Target: phosphopantetheine-binding protein from Pseudomonadota, MTHDEVELSPLVAEIKNLLKENDVRLSDNFIELGGNSLLAMAIVEKLQRCNGIKIDLAQLLSKQIGEVKLSFFKQLDAE
Starting antibody Fv, heavy chain (H:) and light chain (L:), each numbered sequentially: VH: EVQLQESGPSLVKPSQTLSLTCSVTGDPSNIEVWSWIRKFPGNKLEYMGYILSSGSAGYHPSLKSRISITRDTSKNQHYLQLSSVTTEDTATYYCANAPLEYWGEGTLVTVSA VL: DIVLTQSPATLSVTPGDSVSLSCRASQSVGKNLHWYQQKSHESPRLLIKYASTLESGIPSRFSGSGSGTDFTLSINSVETEDFGMYFCQQDLSIPLTFGGGTKLEIK

Predicted structure:
Amino acid sequence: MTHDEVELSPLVAEIKNLLKENDVRLSDNFIELGGNSLLAMAIVEKLQRCNGIKIDLAQLLSKQIGEVKLSFFKQLDAE
Amino acid sequence: EVQLQESGPSLVKPSQTLSLTCSVTGDPSNIEVWSWIRKFPGNKLEYMGYILSSGSAGYHPSLKSRISITRDTSKNQHYLQLSSVTTEDTATYYCANAPLEYWGEGTLVTVSA
Amino acid sequence: DIVLTQSPATLSVTPGDSVSLSCRASQSVGKNLHWYQQKSHESPRLLIKYASTLESGIPSRFSGSGSGTDFTLSINSVETEDFGMYFCQQDLSIPLTFGGGTKLEIK
Repeated sequence: MTHDEVELSPLVAEIKNLLKENDVRLSDNFIELGGNSLLAMAIVEKLQRCNGIKIDLAQLLSKQIGEVKLSFFKQLDAE
Repeated sequence: EVQLQESGPSLVKPSQTLSLTCSVTGDPSNIEVWSWIRKFPGNKLEYMGYILSSGSAGYHPSLKSRISITRDTSKNQHYLQLSSVTTEDTATYYCANAPLEYWGEGTLVTVSA
Repeated sequence: DIVLTQSPATLSVTPGDSVSLSCRASQSVGKNLHWYQQKSHESPRLLIKYASTLESGIPSRFSGSGSGTDFTLSINSVETEDFGMYFCQQDLSIPLTFGGGTKLEIK
């Protein structure tokens, strides 16, 4: 399974929830939708805790949502 | 839709730990991030740190060695502890949500021998 | 840390004057720059979010402009209730930082 098959839906769902925005598109930028660094930290923490997904804070703050890379945490890294 | 209120001692001696409580009323269910801010004499504002609904906290680098932010979700309260205080920690302390739209009334803490 | 420099430090005006307050960031904050008012013995009140968006309940005589590093808060026809401190604040980079403030006072 390639890295590109990691689903972006948990990221989009959390952005919708935190910003109270129903229209979140992969071409949107989180900051331009009304995000900030504290909300980005909250998203990163929640996806890690609830979904086992690692995302880069700097990418969430700077890239289009669809361009933010997602990966699963490796068990050896958690040890 | 939320109201925040700081409480704790107004006078703390140097080298002691400053402990403050933020009590939250209303409906906080849509608020993920809670912040502590202080305002020094001379109107300088400093963002001290935050706590997430998960209980995870983060701190301003200059305070990291002596600050702790915690919460009790059953009481809708968030706590600030600042250890080893000096007179330079004299300030008005605020709790707020993030984004910084809801602020508590603030509480003046004086550090004096 | 992103340093926000506000100018002037004090601005003395007569009610009815129109004024502009400056906030300059040491590096780009995009549009993540917010403006607060703080009157004596009160908590800060959010006026403008994301550089130019007026917060609900704030009079339309307040407006904000700018992006990147240079930002302006404008008050058209200052009223007596507007005197107090004004702070800018950025939330693009951690730690969040505030400007040093501008005191708006009666001439």
All structures and binding effects described here were computed, not measured, and any of them could be wrong.

The first variant took the starting design as its template and carried L:p.Asn32Phe + L:p.Leu92Ile. L:Asn32, in CDR-L1, used its side chain to hydrogen-bond the backbone of target Gly35, while L:Leu92, in CDR-L3, packed against target Ile31. Looking at L:p.Asn32Phe + L:p.Leu92Ile, the predicted binding verdict was strongly unfavorable, so the starting design remained the template. The model did not settle on a placement for the variant, so no new contacts could be read. Phenylalanine has no polar group in its side chain to replace the asparagine's hydrogen bond, which may have contributed, but the two mutations were not separated.

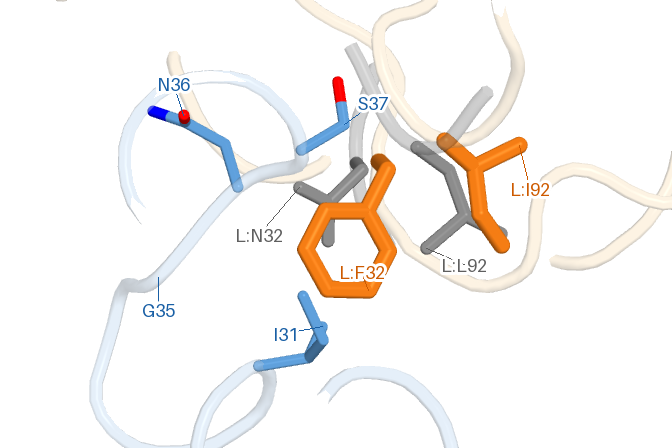
L:p.Asn32Phe + L:p.Leu92Ile laid onto the earlier design's pose, with the old side chains in gray, the new ones in orange, and target Ile31, Gly35, Asn36 and Ser37 in blue. The close-ups each come from a single predicted structure, whose polar contacts are dashed; the text goes by what most predictions agree on, which may be fewer bonds.

The next variant combined L:p.Tyr50Ile + L:p.Asp91Glu. L:Tyr50, in CDR-L2, packed on target Gly34 and hydrogen-bonded its backbone. L:Asp91, in CDR-L3, hydrogen-bonded and packed against target Asn36, and its own backbone hydrogen-bonded target Ser37. Predicted affinity after L:p.Tyr50Ile + L:p.Asp91Glu stood far below that of the template, which was kept. Again the modelled complex was too uncertain to show what the new residues touched. Glutamate keeps the negative charge but is longer than aspartate, and isoleucine lacks tyrosine's hydroxyl; either change could have hurt, and the pair does not show which.

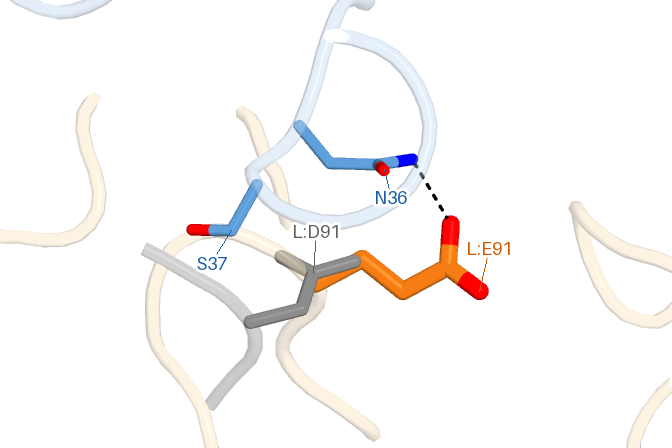
L:p.Asp91Glu beside target Asn36 and Ser37.

L:p.Asp91Gln was then made alone on the same template. The aspartate's contacts were those just described: target Asn36 through a hydrogen bond and packing, and target Ser37 through the backbone. Binding to the target was assessed for the L:p.Asp91Gln variant, and it was predicted to bind far less strongly than the template, which did not change. No reliable position was modelled for Gln91. Glutamine is both longer than aspartate and uncharged, so a loss of fit or of charge is a plausible reason, though this variant cannot tell the two apart.

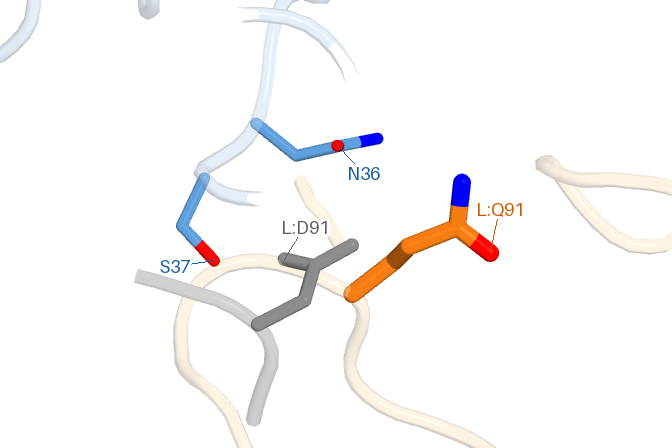
L:p.Asp91Gln beside target Asn36 and Ser37.

Two heavy-chain positions were changed together in H:p.Asn30Asp + H:p.Tyr50Asp. H:Asn30, in CDR-H1, hydrogen-bonded and packed on target Lys20; H:Tyr50, in CDR-H2, packed on target Leu38. Note: H:p.Asn30Asp + H:p.Tyr50Asp was expected to weaken the complex with the target, and by a large margin, so the starting design stayed in place. The variant's pose was unresolved. An acid at position 30 would at least have the opposite charge to Lys20, whereas an acid at position 50 would set a charge against a greasy leucine. The second may be the likelier problem, but that is only an inference from a paired change.

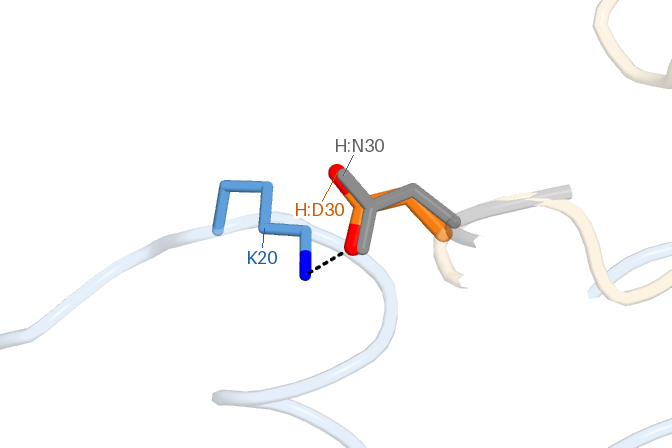
H:p.Asn30Asp beside target Lys20.

The variant after that carried H:p.Ser56Ala + L:p.Asp91Asn. H:Ser56, in CDR-H2, had only a slight contact with target Glu45, while L:Asp91 still held target Asn36 and Ser37. Once H:p.Ser56Ala + L:p.Asp91Asn was made, the binder was predicted to grip the target much more loosely than the template did, and the template was retained. The model gave no dependable view of the new contacts. Asparagine is almost the same size as aspartate but carries no charge, so the missing charge may have mattered; the serine change, made at the same time, cannot be ruled out.

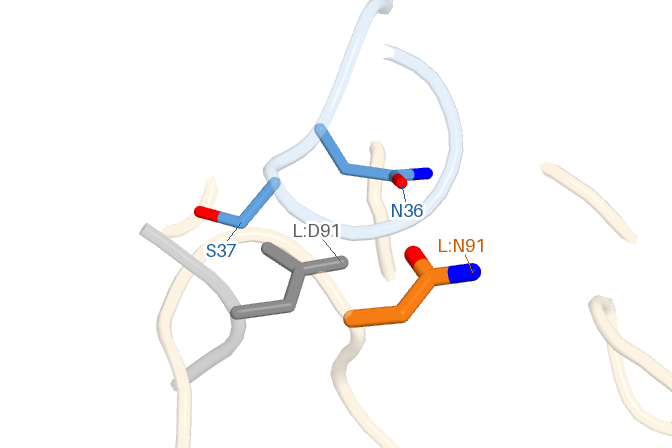
L:p.Asp91Asn beside target Asn36 and Ser37.

Next came H:p.Tyr50Asn + L:p.Asn32His, still on the starting design. H:Tyr50 packed on target Leu38, and the side chain of L:Asn32 hydrogen-bonded the backbone of target Gly35. For the H:p.Tyr50Asn + L:p.Asn32His variant, predicted target affinity versus the template was higher, and this variant became the new template. H:Asn50 still packed on Leu38. L:His32 hydrogen-bonded the backbone of both target Ile31 and Gly35 and also packed on Ile31. Elsewhere, H:Glu32 formed a salt bridge with target Lys46 and packed on it, though it also sat near the like-charged target Glu14. Packing was lost between H:Tyr47 and Leu38, H:Ser54 and target Arg49, and L:Asp91 and Asn36. Histidine can both hydrogen-bond and pack through its ring, which may be part of the gain, but the two mutations share the credit.

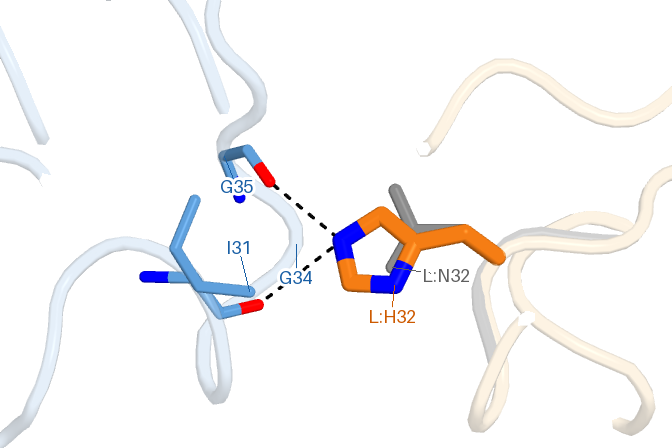
L:p.Asn32His, with the old binder laid onto the new pose, beside target Ile31, Gly34 and Gly35.

On this new template, H:p.Leu52Ile was tried. H:Leu52, in CDR-H2, packed on target Met41, Ala42 and Glu45. Looking at H:p.Leu52Ile, the predicted binding verdict was strongly unfavorable, and the mutation was not carried forward. The model could not place the altered complex with confidence. Leucine and isoleucine are equally greasy and equal in size, differing only in where the side chain branches. Shape may therefore have mattered here, but the contacts do not show how.

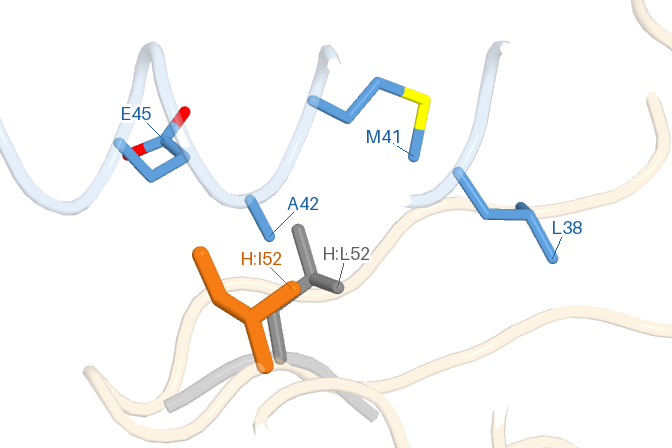
H:p.Leu52Ile beside target Leu38, Met41, Ala42 and Glu45.

L:p.Tyr50Phe followed. In the template, L:Tyr50 packed on target Gly34 and its side chain hydrogen-bonded that residue's backbone. Predicted affinity after L:p.Tyr50Phe stood far below that of the template, so the tyrosine was kept. No trustworthy contacts were available for Phe50. The mutation keeps the aromatic ring and removes only the hydroxyl, and with it the means to make the hydrogen bond. Whether that loss accounts for so large a drop cannot be read from the model.

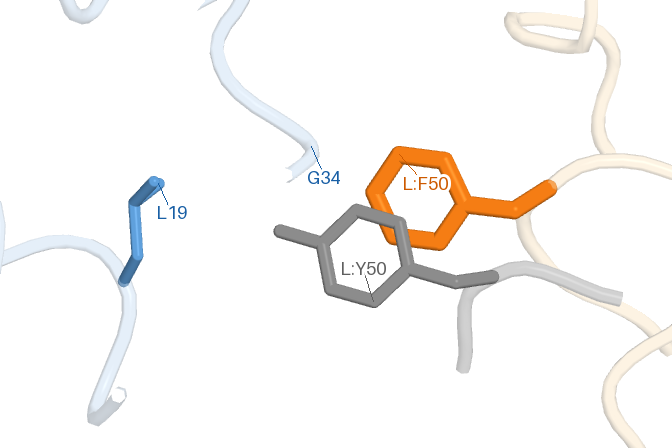
L:p.Tyr50Phe beside target Leu19 and Gly34.

The variant H:p.Val33Arg changed a CDR-H1 residue that packed on target Leu38. Binding to the target was assessed for the H:p.Val33Arg variant, which was predicted to bind far less strongly than the template; valine was retained. Where the arginine would sit was left unresolved. A long, charged side chain is a poor substitute for a small, greasy one beside a leucine, and that mismatch probably explains the result.

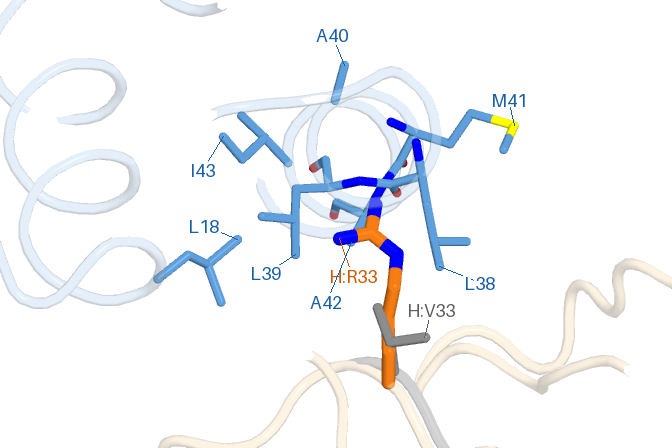
H:p.Val33Arg laid onto the earlier design's pose, beside target Leu18, Leu38, Leu39, Ala40, Met41, Ala42 and Ile43.

L:p.Leu96Phe came next, in CDR-L3. In the current template, L:Leu96 had no lasting contact with the target, although in the starting design it had packed on target Leu38. Note: L:p.Leu96Phe was expected to strengthen the complex with the target, and it was carried forward as the new template. L:Phe96 packed on Leu38. H:Tyr102, in CDR-H3, gained a hydrogen bond to target Lys20, while H:Leu52 lost its packing on Glu45 and L:Asp91 lost a hydrogen bond to Asn36. The larger, aromatic side chain probably helped by covering Leu38 where leucine had not.

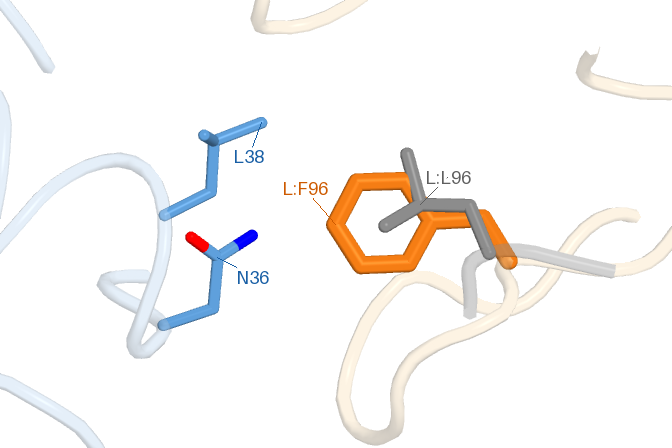
L:p.Leu96Phe beside target Asn36 and Leu38.

With Phe96 in place, H:p.Ser56Asp + L:p.Tyr50Ile was tested. H:Ser56 had a marginal contact with target Glu45, and L:Tyr50 both packed on target Gly34 and hydrogen-bonded its backbone. Once H:p.Ser56Asp + L:p.Tyr50Ile was made, the binder was predicted to grip the target about as tightly as the template did, and the template was left unchanged. H:Asp56 had no lasting contact. L:Ile50 still packed on Gly34 but lost the hydrogen bond. L:Asp91 regained a hydrogen bond to Asn36, H:Ser54 lost one to Glu45, and H:Glu32 came near the like-charged Glu45. The remaining greasy packing may have made up for part of the loss at position 50, though the paired change leaves this open.

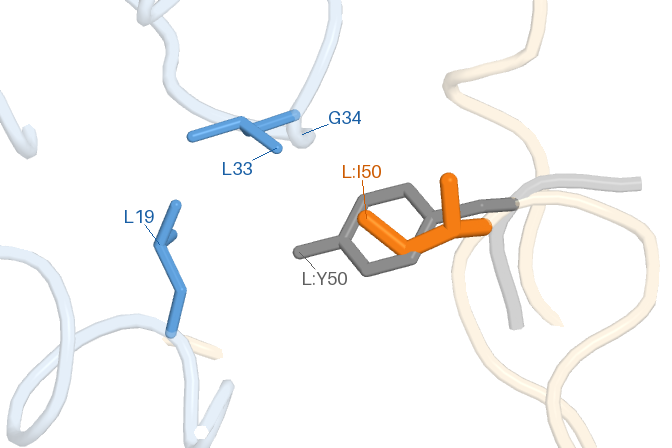
L:p.Tyr50Ile beside target Leu19, Leu33 and Gly34.

L:p.Asp91Gln was then repeated on the current template. Here L:Asp91 touched target Asn36 through a hydrogen bond from its own backbone. For the L:p.Asp91Gln variant, predicted target affinity versus the template was much lower, and aspartate was kept. This time the contacts could be read: Gln91 made the same backbone hydrogen bond. L:Ile94 gained packing on Leu38, while H:Pro99 lost its packing on target Leu39 and H:Tyr102 its hydrogen bond to Lys20. The loss of the negative charge may again have been to blame, but the contacts alone do not explain a drop this large.

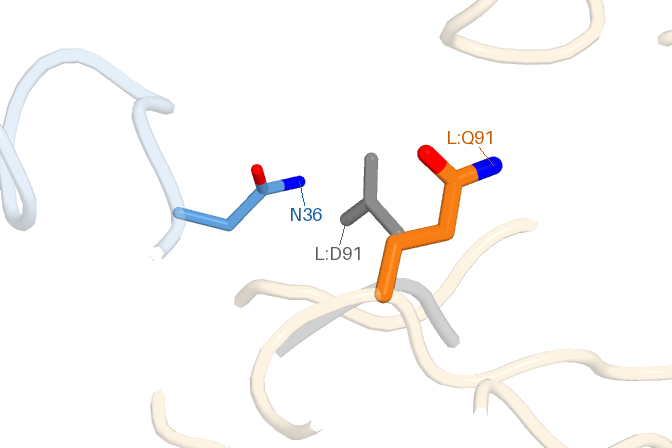
L:p.Asp91Gln beside target Asn36.

The following variant joined H:p.Tyr102Leu + L:p.Leu92Pro. H:Tyr102 hydrogen-bonded target Lys20, and L:Leu92 lightly touched target Ile31 and Asn36. Looking at H:p.Tyr102Leu + L:p.Leu92Pro, the predicted binding verdict was strongly unfavorable, and neither mutation was kept. H:Leu102 made no lasting contact, and L:Pro92 only grazed Asn36. There were new hydrogen bonds from the backbone of H:Asn30 to target Asn17, from L:Lys49 to the backbone of target Leu19, and from L:Asp91 to Asn36, while H:Ser54 no longer packed on Glu45. Proline stiffens a chain and may have disturbed CDR-L3, but the pair does not isolate that effect.

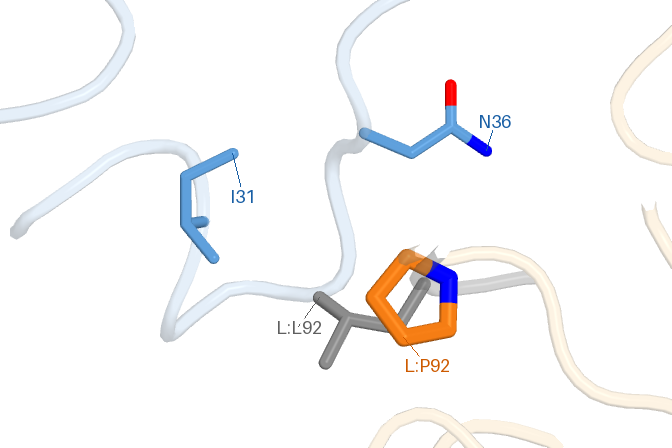
L:p.Leu92Pro beside target Ile31 and Asn36.

H:p.Ser53Met + L:p.Gly30Leu followed. H:Ser53, in CDR-H2, made a faint contact with target Arg49, and L:Gly30, in CDR-L1, had no lasting contact. Predicted affinity after H:p.Ser53Met + L:p.Gly30Leu stood above that of the template, and this variant replaced it. H:Met53 packed on Arg49, and L:Leu30 came into light contact with Ile31. The backbone of H:Asn30 gained a hydrogen bond to Asn17, while H:Ser54 lost its packing on Glu45 and H:Tyr102 its hydrogen bond to Lys20. The longer methionine probably gave Arg49 more surface to pack against, though the share owed to each mutation is unknown.

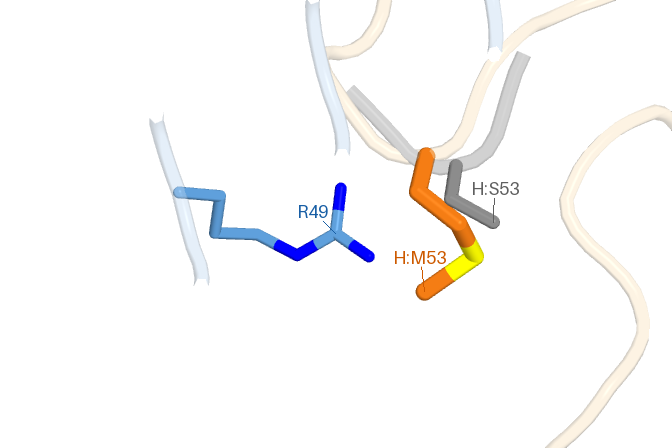
H:p.Ser53Met beside target Arg49.

On the updated template, H:p.Asn50Val + H:p.Ala98Leu was made. H:Asn50 packed on target Leu38, and H:Ala98, in CDR-H3, lightly touched Leu38 and Leu39. Binding to the target was assessed for the H:p.Asn50Val + H:p.Ala98Leu variant, which was predicted to bind less strongly than the template, so both original residues stayed. H:Val50 still packed on Leu38, and H:Leu98 packed on Leu38 and Leu39, but H:Val33 lost its packing on Leu38. The bulkier leucine may have crowded out that neighbor, so extra greasy contact at one position need not be a net gain.

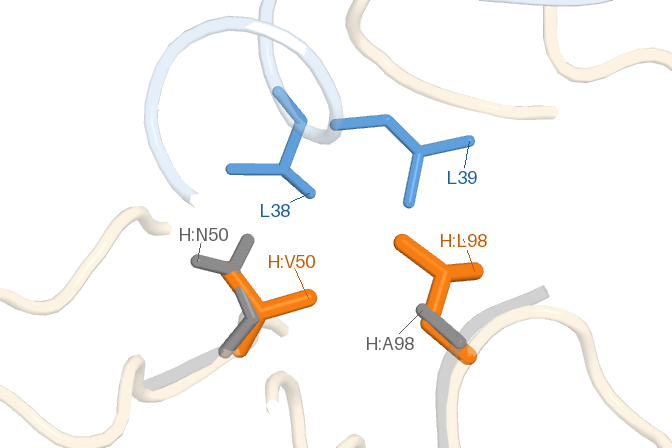
H:p.Asn50Val + H:p.Ala98Leu beside target Leu38 and Leu39.

The variant H:p.Leu52Tyr + H:p.Tyr102Val returned to two earlier positions. H:Leu52 packed on target Met41 and Ala42; H:Tyr102 no longer had a lasting contact. Note: H:p.Leu52Tyr + H:p.Tyr102Val was expected to weaken the complex with the target, and the template was kept. H:Tyr52 hydrogen-bonded the backbone of Leu38 and packed on Leu38, Met41, Ala42 and Glu45, while H:Val102 made no lasting contact. The variant thus lost affinity in the prediction despite touching more of the target, and the contacts offer no explanation.

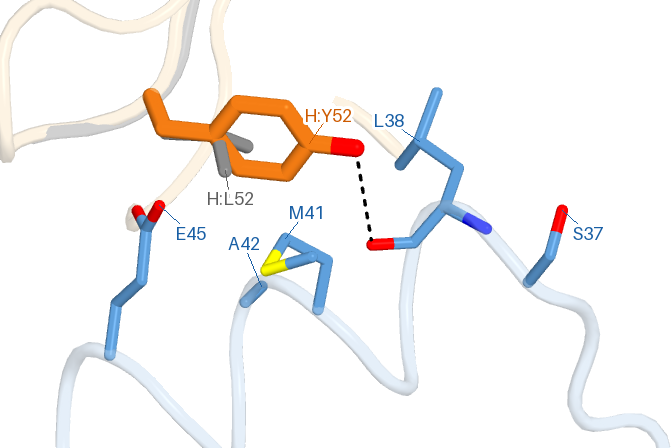
H:p.Leu52Tyr beside target Ser37, Leu38, Met41, Ala42 and Glu45.

H:p.Ser54Met changed a CDR-H2 serine that hydrogen-bonded target Glu45. Once H:p.Ser54Met was made, the binder was predicted to grip the target about as tightly as the template did, and serine was retained. Met54 hydrogen-bonded Glu45 through its backbone and packed on Glu45 and Arg49, while H:Glu32 came near the like-charged Glu45. The added packing may have been offset by that repulsion.

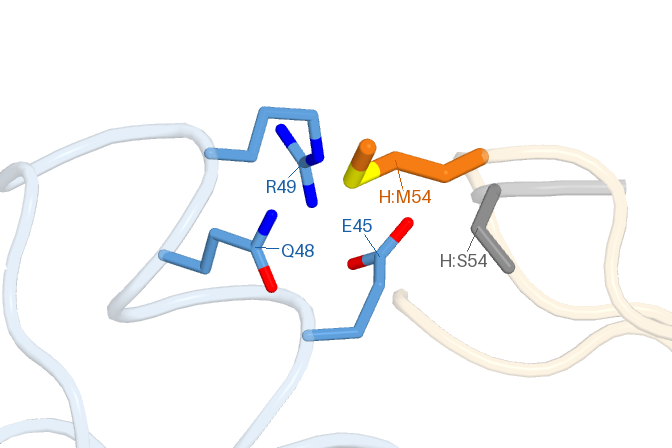
H:p.Ser54Met beside target Glu45, Gln48 and Arg49.

L:p.Ile94Val trimmed a CDR-L3 residue that only skimmed target Ser37. For the L:p.Ile94Val variant, predicted target affinity versus the template was similar, and isoleucine was kept. Val94 touched Ser37 just as lightly. Both side chains are greasy, and with so little contact at stake the small difference in size probably had little to act on.

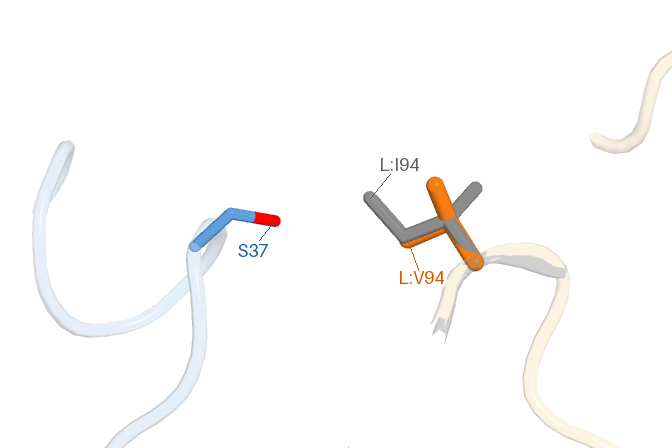
L:p.Ile94Val beside target Ser37.

The overall best was therefore the template set by H:p.Ser53Met + L:p.Gly30Leu, which also carried H:p.Tyr50Asn, L:p.Asn32His and L:p.Leu96Phe. It was predicted to bind far more strongly than the starting design.
Final design: VH: EVQLQESGPSLVKPSQTLSLTCSVTGDPSNIEVWSWIRKFPGNKLEYMGNILMSGSAGYHPSLKSRISITRDTSKNQHYLQLSSVTTEDTATYYCANAPLEYWGEGTLVTVSA VL: DIVLTQSPATLSVTPGDSVSLSCRASQSVLKHLHWYQQKSHESPRLLIKYASTLESGIPSRFSGSGSGTDFTLSINSVETEDFGMYFCQQDLSIPFTFGGGTKLEIK

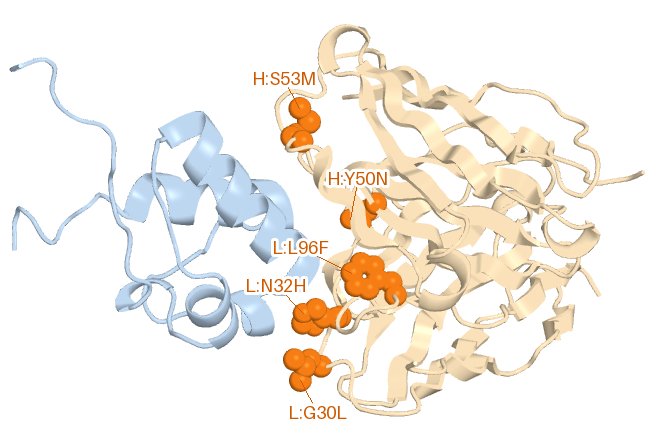
The whole final complex, with the target in pale blue, the binder in pale orange, and the side chains that differ from the start as orange spheres.

The predictions favored a binder that covers target Leu38 with side chains of modest size and some grease. H:Val33 and L:Phe96 did this in the final model, alongside H:Asn50, which is polar but uncharged. Arginine at H:33 was strongly disfavored, and aspartate at H:50 appeared only in a variant that fared badly. H:Leu52 covered target Met41 and Ala42 and was best left alone: isoleucine was much worse, and tyrosine, tested with a second mutation, was worse too.

Around that greasy center, the predictions favored charge and polarity matched to the target. H:Glu32 paired with target Lys46 and Arg49, and H:Glu101 with Lys20, although H:Glu32 also lay near Glu14. H:Met53 suited the flank of Arg49. On the light chain, position 32 favored a side chain able to hydrogen-bond the backbone of Ile31 and Gly35, as histidine did. L:Asp91 was the least tolerant position: glutamine failed on two templates, and asparagine and glutamate fared no better in paired variants, so both its charge and its length are best kept.

Other positions gave more doubtful lessons. L:Tyr50 did not tolerate phenylalanine on an earlier template, yet isoleucine appeared in a neutral pair on a later one, so its hydrogen bond cannot be called essential. H:Ser54 and L:Ile94 accepted the single changes tried. The predictions advise against putting charge beside Leu38, altering L:Asp91, or assuming that more contact means tighter binding.